Side-chain replacements in a nanobody designed against the FLI1 PNT domain

The nanobody covers a largely helical, aromatic-rich surface on the PNT domain of human Friend leukemia integration 1 transcription factor (FLI1), together with part of the loop at the start of the chain.

Target sequence: PPPPNMTTNERRVIVPADPTLWTQEHVRQWLEWAIKEYSLMEIDTSFFQNMDGKELCKMNKEDFLRATTLYNTEVLLSHLSYLRESS

Starting nanobody sequence: EVQVVESGGGLVQPGGSLRLSCAASGFTTSFSSYFVGWYRQAPGNQHERVAIINTNGNTYYPDSVKGRFTISRDNAKNTGYLQMNSLKSEDTAVYYCATLRFLDGLSSVYYWGQGTQVTVSS

A model of the two together, with the target as the first chain:
Amino acid sequence: PPPPNMTTNERRVIVPADPTLWTQEHVRQWLEWAIKEYSLMEIDTSFFQNMDGKELCKMNKEDFLRATTLYNTEVLLSHLSYLRESS
Amino acid sequence: EVQVVESGGGLVQPGGSLRLSCAASGFTTSFSSYFVGWYRQAPGNQHERVAIINTNGNTYYPDSVKGRFTISRDNAKNTGYLQMNSLKSEDTAVYYCATLRFLDGLSSVYYWGQGTQVTVSS
């Protein structure tokens, strides 16, 4: 069967608009949401376990590649960039 | 009404080629702001991502298709493409196009087509 279609806001997770203000729990919620939303596999979630938004937003591509693949890194960094531009 | 429609599937012999198209219409935001992806599902399997092209043109492929499949896009025509070369029987599946755009907060909008069947058989 095809994947779900056109469900844009069905399961919202509420976090501060500015990712630099995220608590450790917000970072966890974001990562769990993104894994499901974008079907991200091969992520070492323990890498992020005690990280808050300030620490997360200081990470570069090389830092993310320690926890996951190039594709997943590009999605995650692109999303963080989008959120920071929007806030 | 927003629509994503795949086309170009069919029956092909091993070693053959097919080119799939993903025509998008009805988008209120520019097609260029969406990732375009191709996914496939064979009976009894979960969806497998076979190609993604980001808004900046970067592409990604799993090892199973790397070197054989090429994703591209024509933003002026609101269309994504998947060129599939050197097809193998294990490539047999329904192929779906998906478009994805980020929203404010933790939310996205994406649209999937109904799929196009690709069958590789001698």

All structures and outcomes here come from a structure prediction model, and real binding may differ. Residues are numbered sequentially along each chain, not by an antibody scheme. Each round makes replacements in the baseline, the best binder so far, and is compared with it.

Round 1 makes the replacement N58→V in CDR2, where the asparagine only grazes target E74. Predicted binding is essentially unchanged, and the starting design remains the baseline. The valine finds no steady partner, which suggests that this position contributes little in the starting pose.

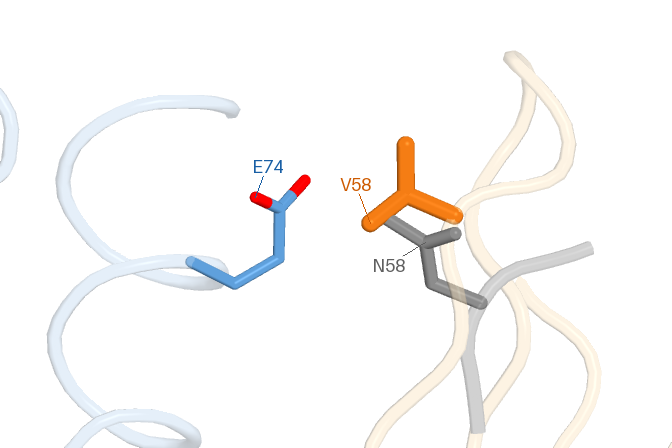
N58→V beside target E74, with the old side chain in gray, the new one in orange and target residues in blue. Throughout, dashed lines are the polar contacts of just the one model drawn; a bond that most other predictions lack is treated as absent in the text.

Round 2 tests D104→Y/L106→V in CDR3. The aspartate hydrogen-bonds to target Y82, while the leucine lies against a hydrophobic cluster of target V13, V15, W30 and W33. Predicted affinity falls, and the pair is dropped. The variant cannot be placed reliably on the target. Losing the aspartate's hydrogen bond or shortening the leucine's reach could each be responsible.

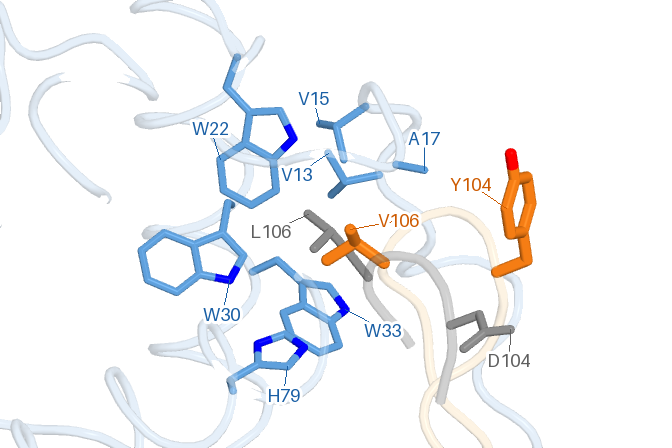
D104→Y/L106→V with target V13, V15, W30, W33 and H79.

Round 3 combines N56→S/N58→V/L103→G. Both asparagines lie at the fringe of target E74, and the leucine just brushes target Y82. Predicted binding is much stronger, and all three replacements enter the baseline. Binder V58 now rests against target L70, Y71 and E74, and the backbones of binder F102 and G103 hydrogen-bond to target Y82. Glycine may let CDR3 settle closer while valine covers a nonpolar patch. The contributions cannot be separated, although valine alone made no difference in round 1.

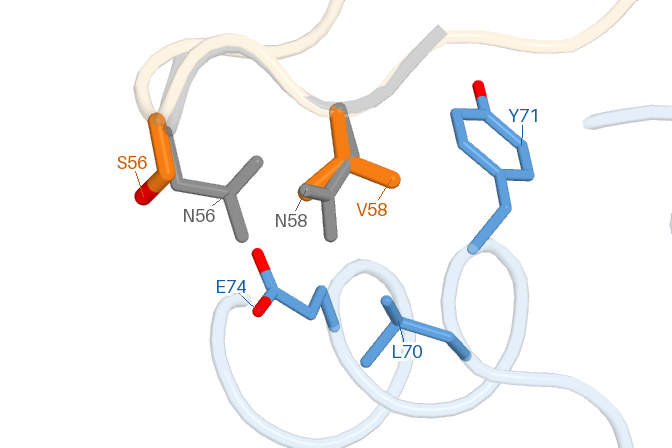
N56→S/N58→V with target L70, Y71 and E74, the old binder overlaid on the new pose.

Round 4 introduces S56→N/S108→R. Binder S56 has only marginal contact with target E74, whereas binder S108 hydrogen-bonds to target E37 and Y38. Predicted affinity probably decreases, so both serines stay. The asparagine gains a hydrogen bond to target E74, and the arginine forms a salt bridge with target E37 and a hydrogen bond to target T8. These gains may be outweighed by losses elsewhere, including the bond from the binder F102 backbone to target Y82.

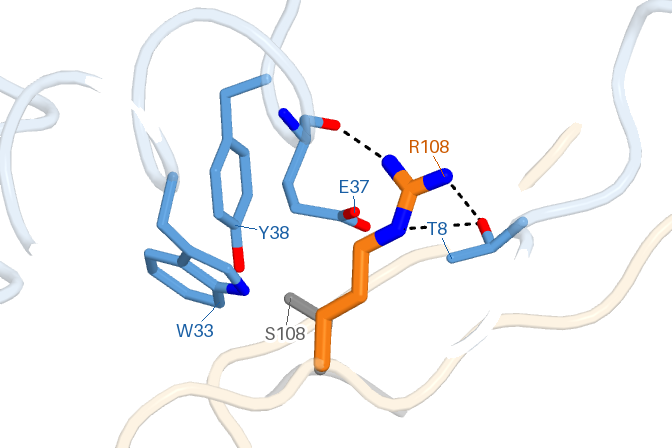
S108→R with target T8, W33, E37 and Y38.

In round 5, I52→M changes a CDR2 residue that leans on target Y71. Predicted affinity holds roughly level, and isoleucine is retained. The binder shifts, bringing the methionine against target Y38, so one aromatic contact may simply substitute for another.

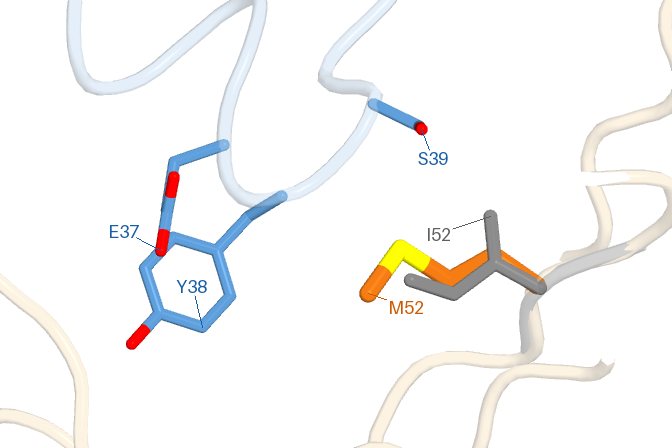
I52→M with target E37, Y38 and S39, the old binder overlaid on the new pose.

Round 6 tests I52→F/G105→W/S107→W. The isoleucine contacts target Y71, the glycine skims target H79 and L83, and the serine lightly touches target W33, E37 and Y38. The combination is predicted to weaken binding greatly and is discarded. In a shifted pose, the phenylalanine meets target Y38 and Y71, while both tryptophans lie along the target's N-terminal loop near R12. The added bulk plausibly pushes the binder out of a better arrangement.

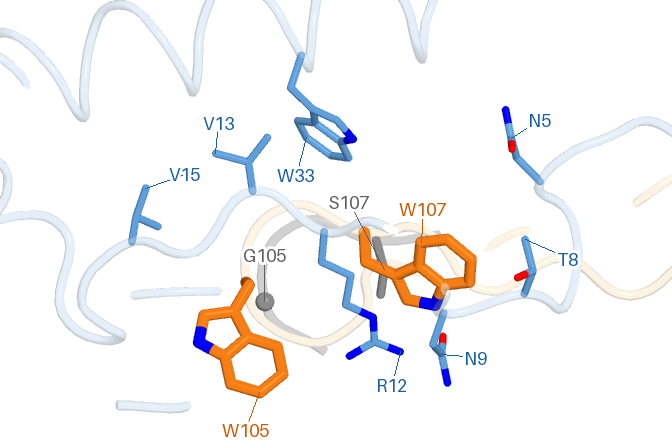
G105→W/S107→W with target N5, T8, N9, R12, V13, V15 and W33.

Round 7 makes F102→P/S108→A. The phenylalanine sits among target Y38, S78, H79 and Y82, and the serine bonds to target E37 and Y38. Predicted affinity falls sharply, leaving the baseline as it is. Proline reaches only target H79 and Y82, and alanine makes nonpolar contact with target W33 and Y38. The pair removes an aromatic ring, a backbone NH and a hydroxyl, any of which could matter.

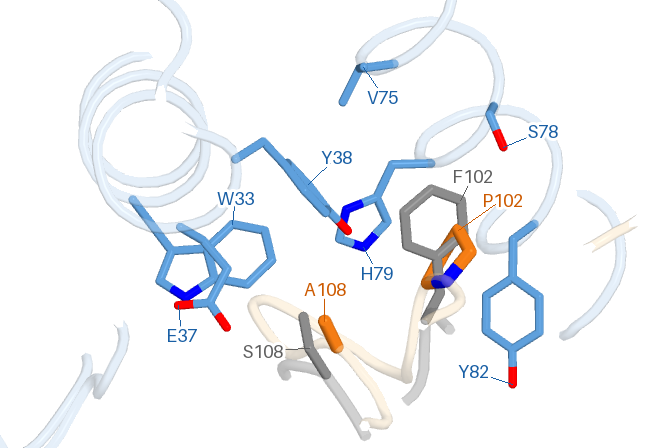
F102→P/S108→A with target W33, E37, Y38, S78, H79 and Y82.

Round 8 applies Y60→F/F102→L/L106→T. Binder Y60 touches target Y71, binder F102 occupies the site between target Y38 and Y82, and binder L106 meets the cluster around target W30. Predicted binding is far weaker, and none of the three is kept. No reliable pose emerges, though a smaller, polar threonine would be expected to suit the cluster poorly, and leucine may not fill the space left by the ring.

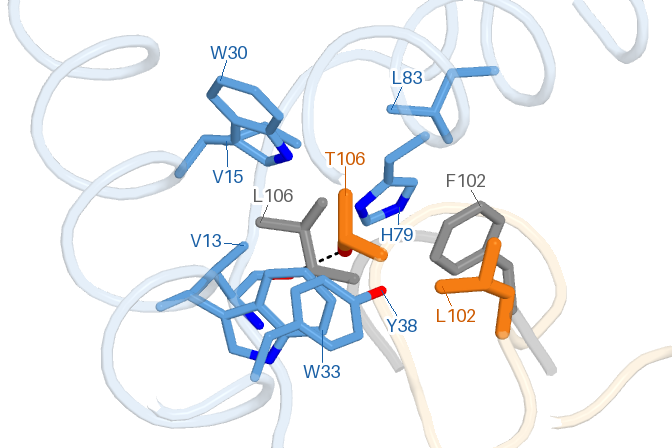
F102→L/L106→T with target V13, V15, W30, W33, Y38 and H79.

Round 9 changes the CDR2 tyrosine beside target Y71 on its own, with Y60→N. Predicted affinity rises slightly, and the replacement is carried forward. The asparagine still contacts target Y71 and adds a hydrogen bond to the backbone of target S39, while binder R49 rearranges its bonds nearby. A large ring seems unnecessary here.

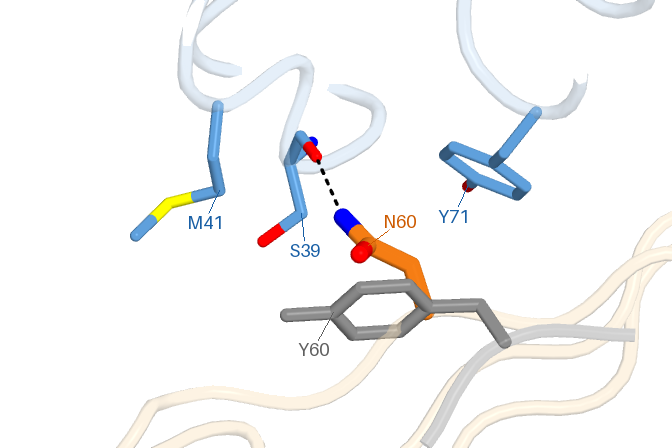
Y60→N with target S39, M41 and Y71.

In round 10, N60→V exchanges that asparagine, with its contacts to target S39 and Y71, for a nonpolar residue of similar size. There is no appreciable change in predicted binding, so asparagine stays. The pose moves, and valine lies against target Y71, E74 and V75. Compact size may therefore matter more at this position than a particular hydrogen bond.

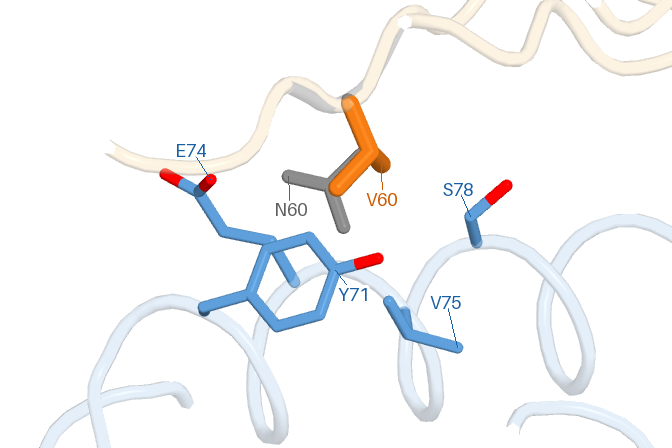
N60→V with target Y71, E74, V75 and S78, the old binder overlaid on the new pose.

Round 11 combines F102→L/L106→V/S108→R. The original residues engage, respectively, the site beside target Y82, the cluster around target W30, and target E37 and Y38. Predicted affinity decreases steeply, and the baseline stands. The modelled complex is too uncertain for contacts to be assigned. Shrinking two hydrophobic side chains while enlarging a polar one may spoil the fit of CDR3.

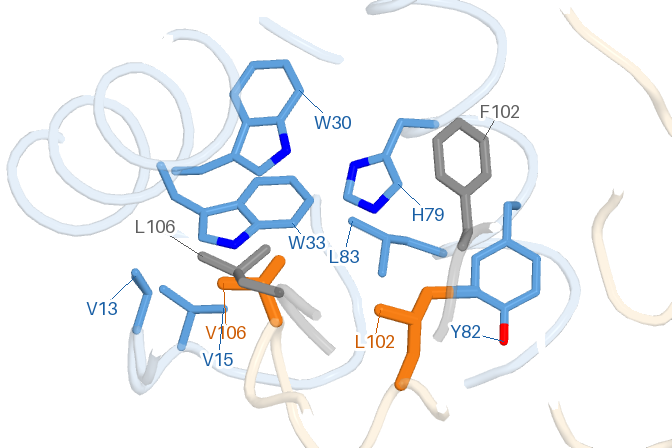
F102→L/L106→V with target V13, V15, W30, W33, H79 and Y82.

Round 12 introduces F35→W/F102→M/G105→V. In CDR1, binder F35 touches target Y38 and V75. Binder F102 also meets target Y38, along with S78, H79 and Y82, and the glycine backbone bonds to target H79. The set is predicted to weaken binding severely and is not adopted. With no dependable pose, crowding by tryptophan or valine and loss of the ring at binder position 102 all remain possible causes.

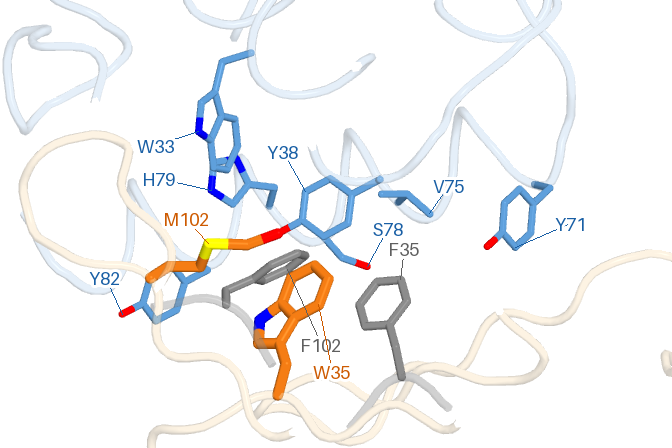
F35→W/F102→M with target Y38, Y71, V75, S78, H79 and Y82.

Round 13 makes Y110→N in CDR3, where the tyrosine both lies against target E37 and hydrogen-bonds to it. Predicted binding is slightly stronger, and this variant becomes the baseline. Asparagine preserves a hydrogen bond to target E37. Elsewhere, binder F35 gains contact with target Y71 and binder P62 with target M41, but binder S108 loses its bond to target E37. These mixed changes do not clearly explain the gain.

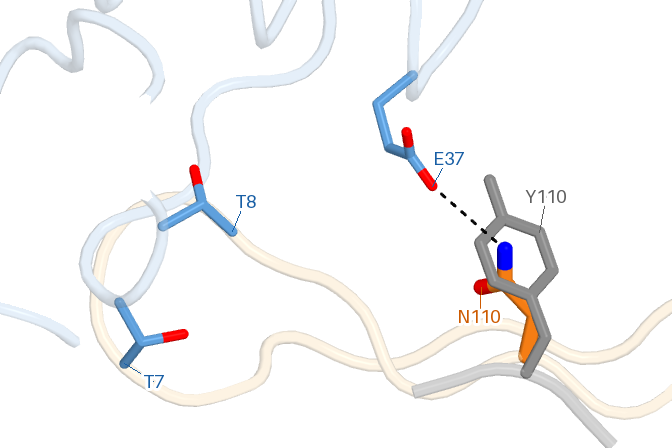
Y110→N with target T7, T8 and E37.

Round 14 tests I52→W/V58→Y/F102→T. The isoleucine and valine share target Y71, the valine also reaches target L70, and the phenylalanine spans target Y38, S78, H79 and Y82. A large fall in predicted affinity follows, and the variant is set aside. Its position on the target is unresolved. Two larger rings may overfill the CDR2 contact, and threonine is probably too small to stand in for phenylalanine.

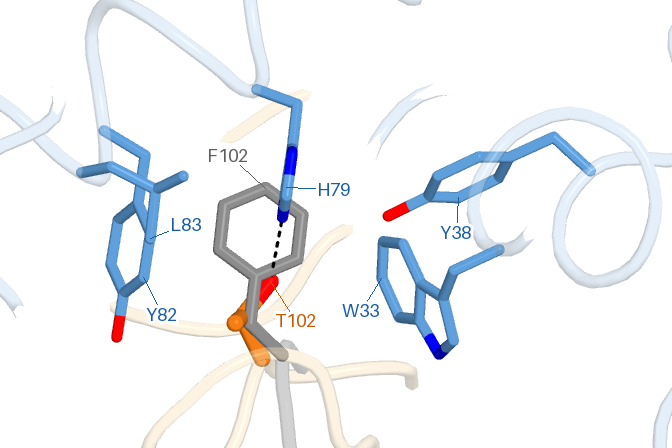
F102→T with target W33, Y38, H79, Y82 and L83, the old binder overlaid on the new pose.

In round 15, S108→W replaces a serine that, in this baseline, hydrogen-bonds to target Y38. Predicted binding is much weaker, so serine is retained. Tryptophan presses against the same tyrosine but makes no hydrogen bond to it. As the only replacement in this round, it points to a preference for a small polar side chain here.

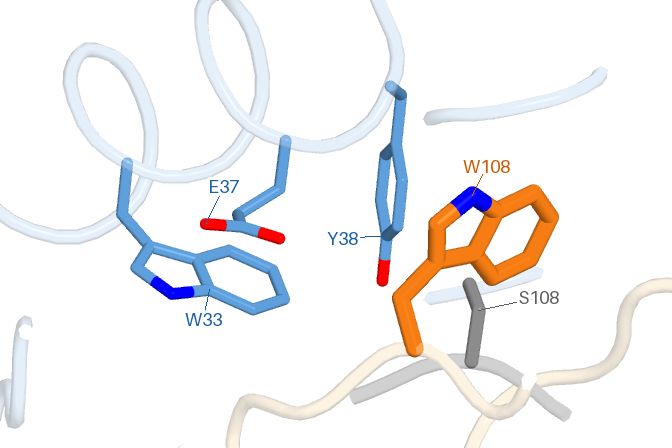
S108→W with target W33, E37 and Y38.

Round 16 removes a hydroxyl with Y61→F, at a CDR2 position that scarcely reaches target M41. Predicted affinity is about the same, and the baseline keeps tyrosine. Phenylalanine is equally peripheral, consistent with the hydroxyl playing little part in the interface.

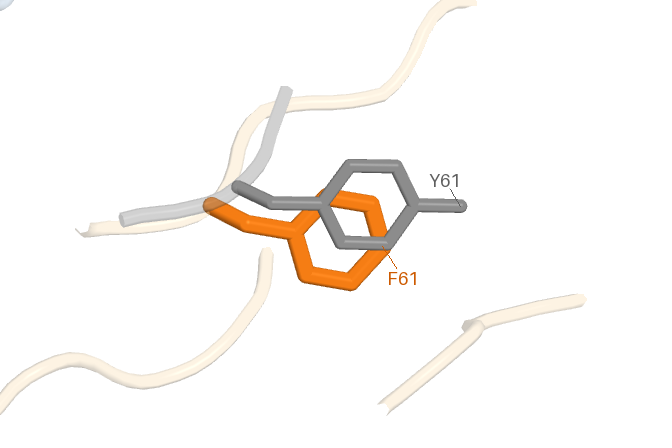
Y61→F, with no target residue close enough to be drawn.

Round 17 makes F35→M, replacing a ring that now contacts target Y38, Y71 and V75. Predicted affinity decreases greatly, and the replacement is rejected. The binder shifts, and methionine retains only the contact with target Y38. A flat, rigid ring may support this aromatic part of the interface in a way that a flexible chain cannot.

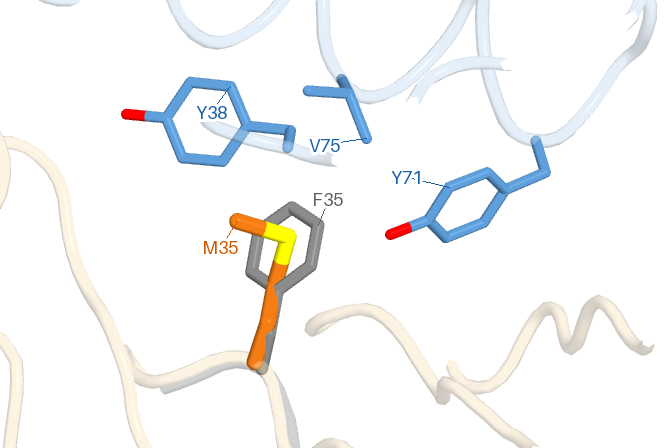
F35→M with target Y38, Y71 and V75.

Round 18 pairs N54→L/N110→Y. The first asparagine, in CDR2, hydrogen-bonds to target E74, and the second to target E37. The pair is predicted to strengthen binding, and both replacements are kept. Leucine lies across target Y71, E74 and V75, while the restored tyrosine again rests on and bonds to target E37. Since tyrosine was slightly disfavored in round 13, the leucine's nonpolar contact is the likelier source of the gain, although it is not tested alone.

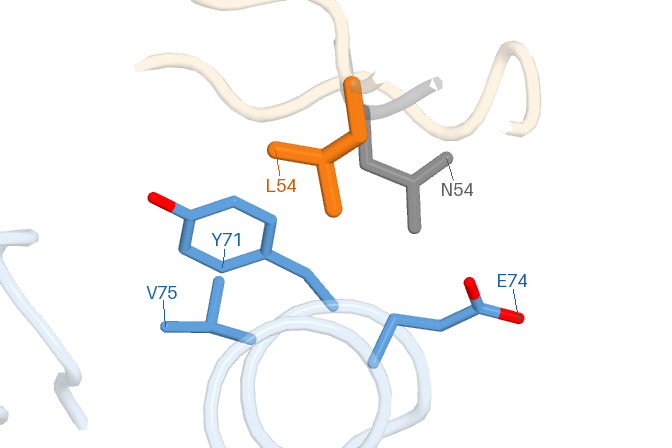
N54→L with target Y71, E74 and V75.

The round 18 design is the best of the series, with far stronger predicted binding than the start and a confidently modelled interface. It carries N54→L/N56→S/N58→V/Y60→N/L103→G, and position 110 is back to its original tyrosine.

Final nanobody sequence: EVQVVESGGGLVQPGGSLRLSCAASGFTTSFSSYFVGWYRQAPGNQHERVAIILTSGVTNYPDSVKGRFTISRDNAKNTGYLQMNSLKSEDTAVYYCATLRFGDGLSSVYYWGQGTQVTVSS

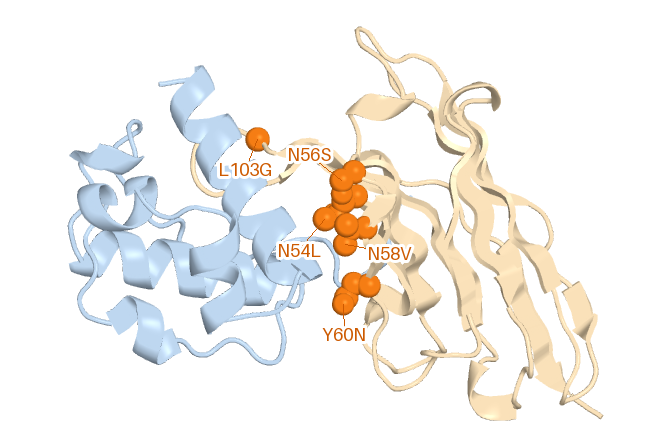
The final complex, with the target in pale blue, the binder in pale orange and side chains that differ from the start as orange spheres.

The predictions favor a binder whose CDR3 fits closely into two hydrophobic sites, with F102 among target Y38, S78, H79 and Y82, and with binder L106 against target V15, W30 and W33. Every variant altering either has weaker predicted binding, although neither is changed alone. Between them, glycines at binder positions 103 and 105 offer backbone hydrogen bonds to target Y82 and H79. Single replacements give the most direct support for phenylalanine at binder position 35, against target Y38, and for a small polar residue at binder position 108, beside target E37 and Y38.

In CDR2, the predictions favor medium-sized nonpolar side chains at positions 52, 54 and 58, gathered around target Y71, and slightly prefer a compact residue at binder position 60. Binder positions 61 and 110 tolerate the alternatives tried. The changes to avoid are shrinking the hydrophobic anchors and loading the small CDR3 positions with bulky residues, even when these make new contacts.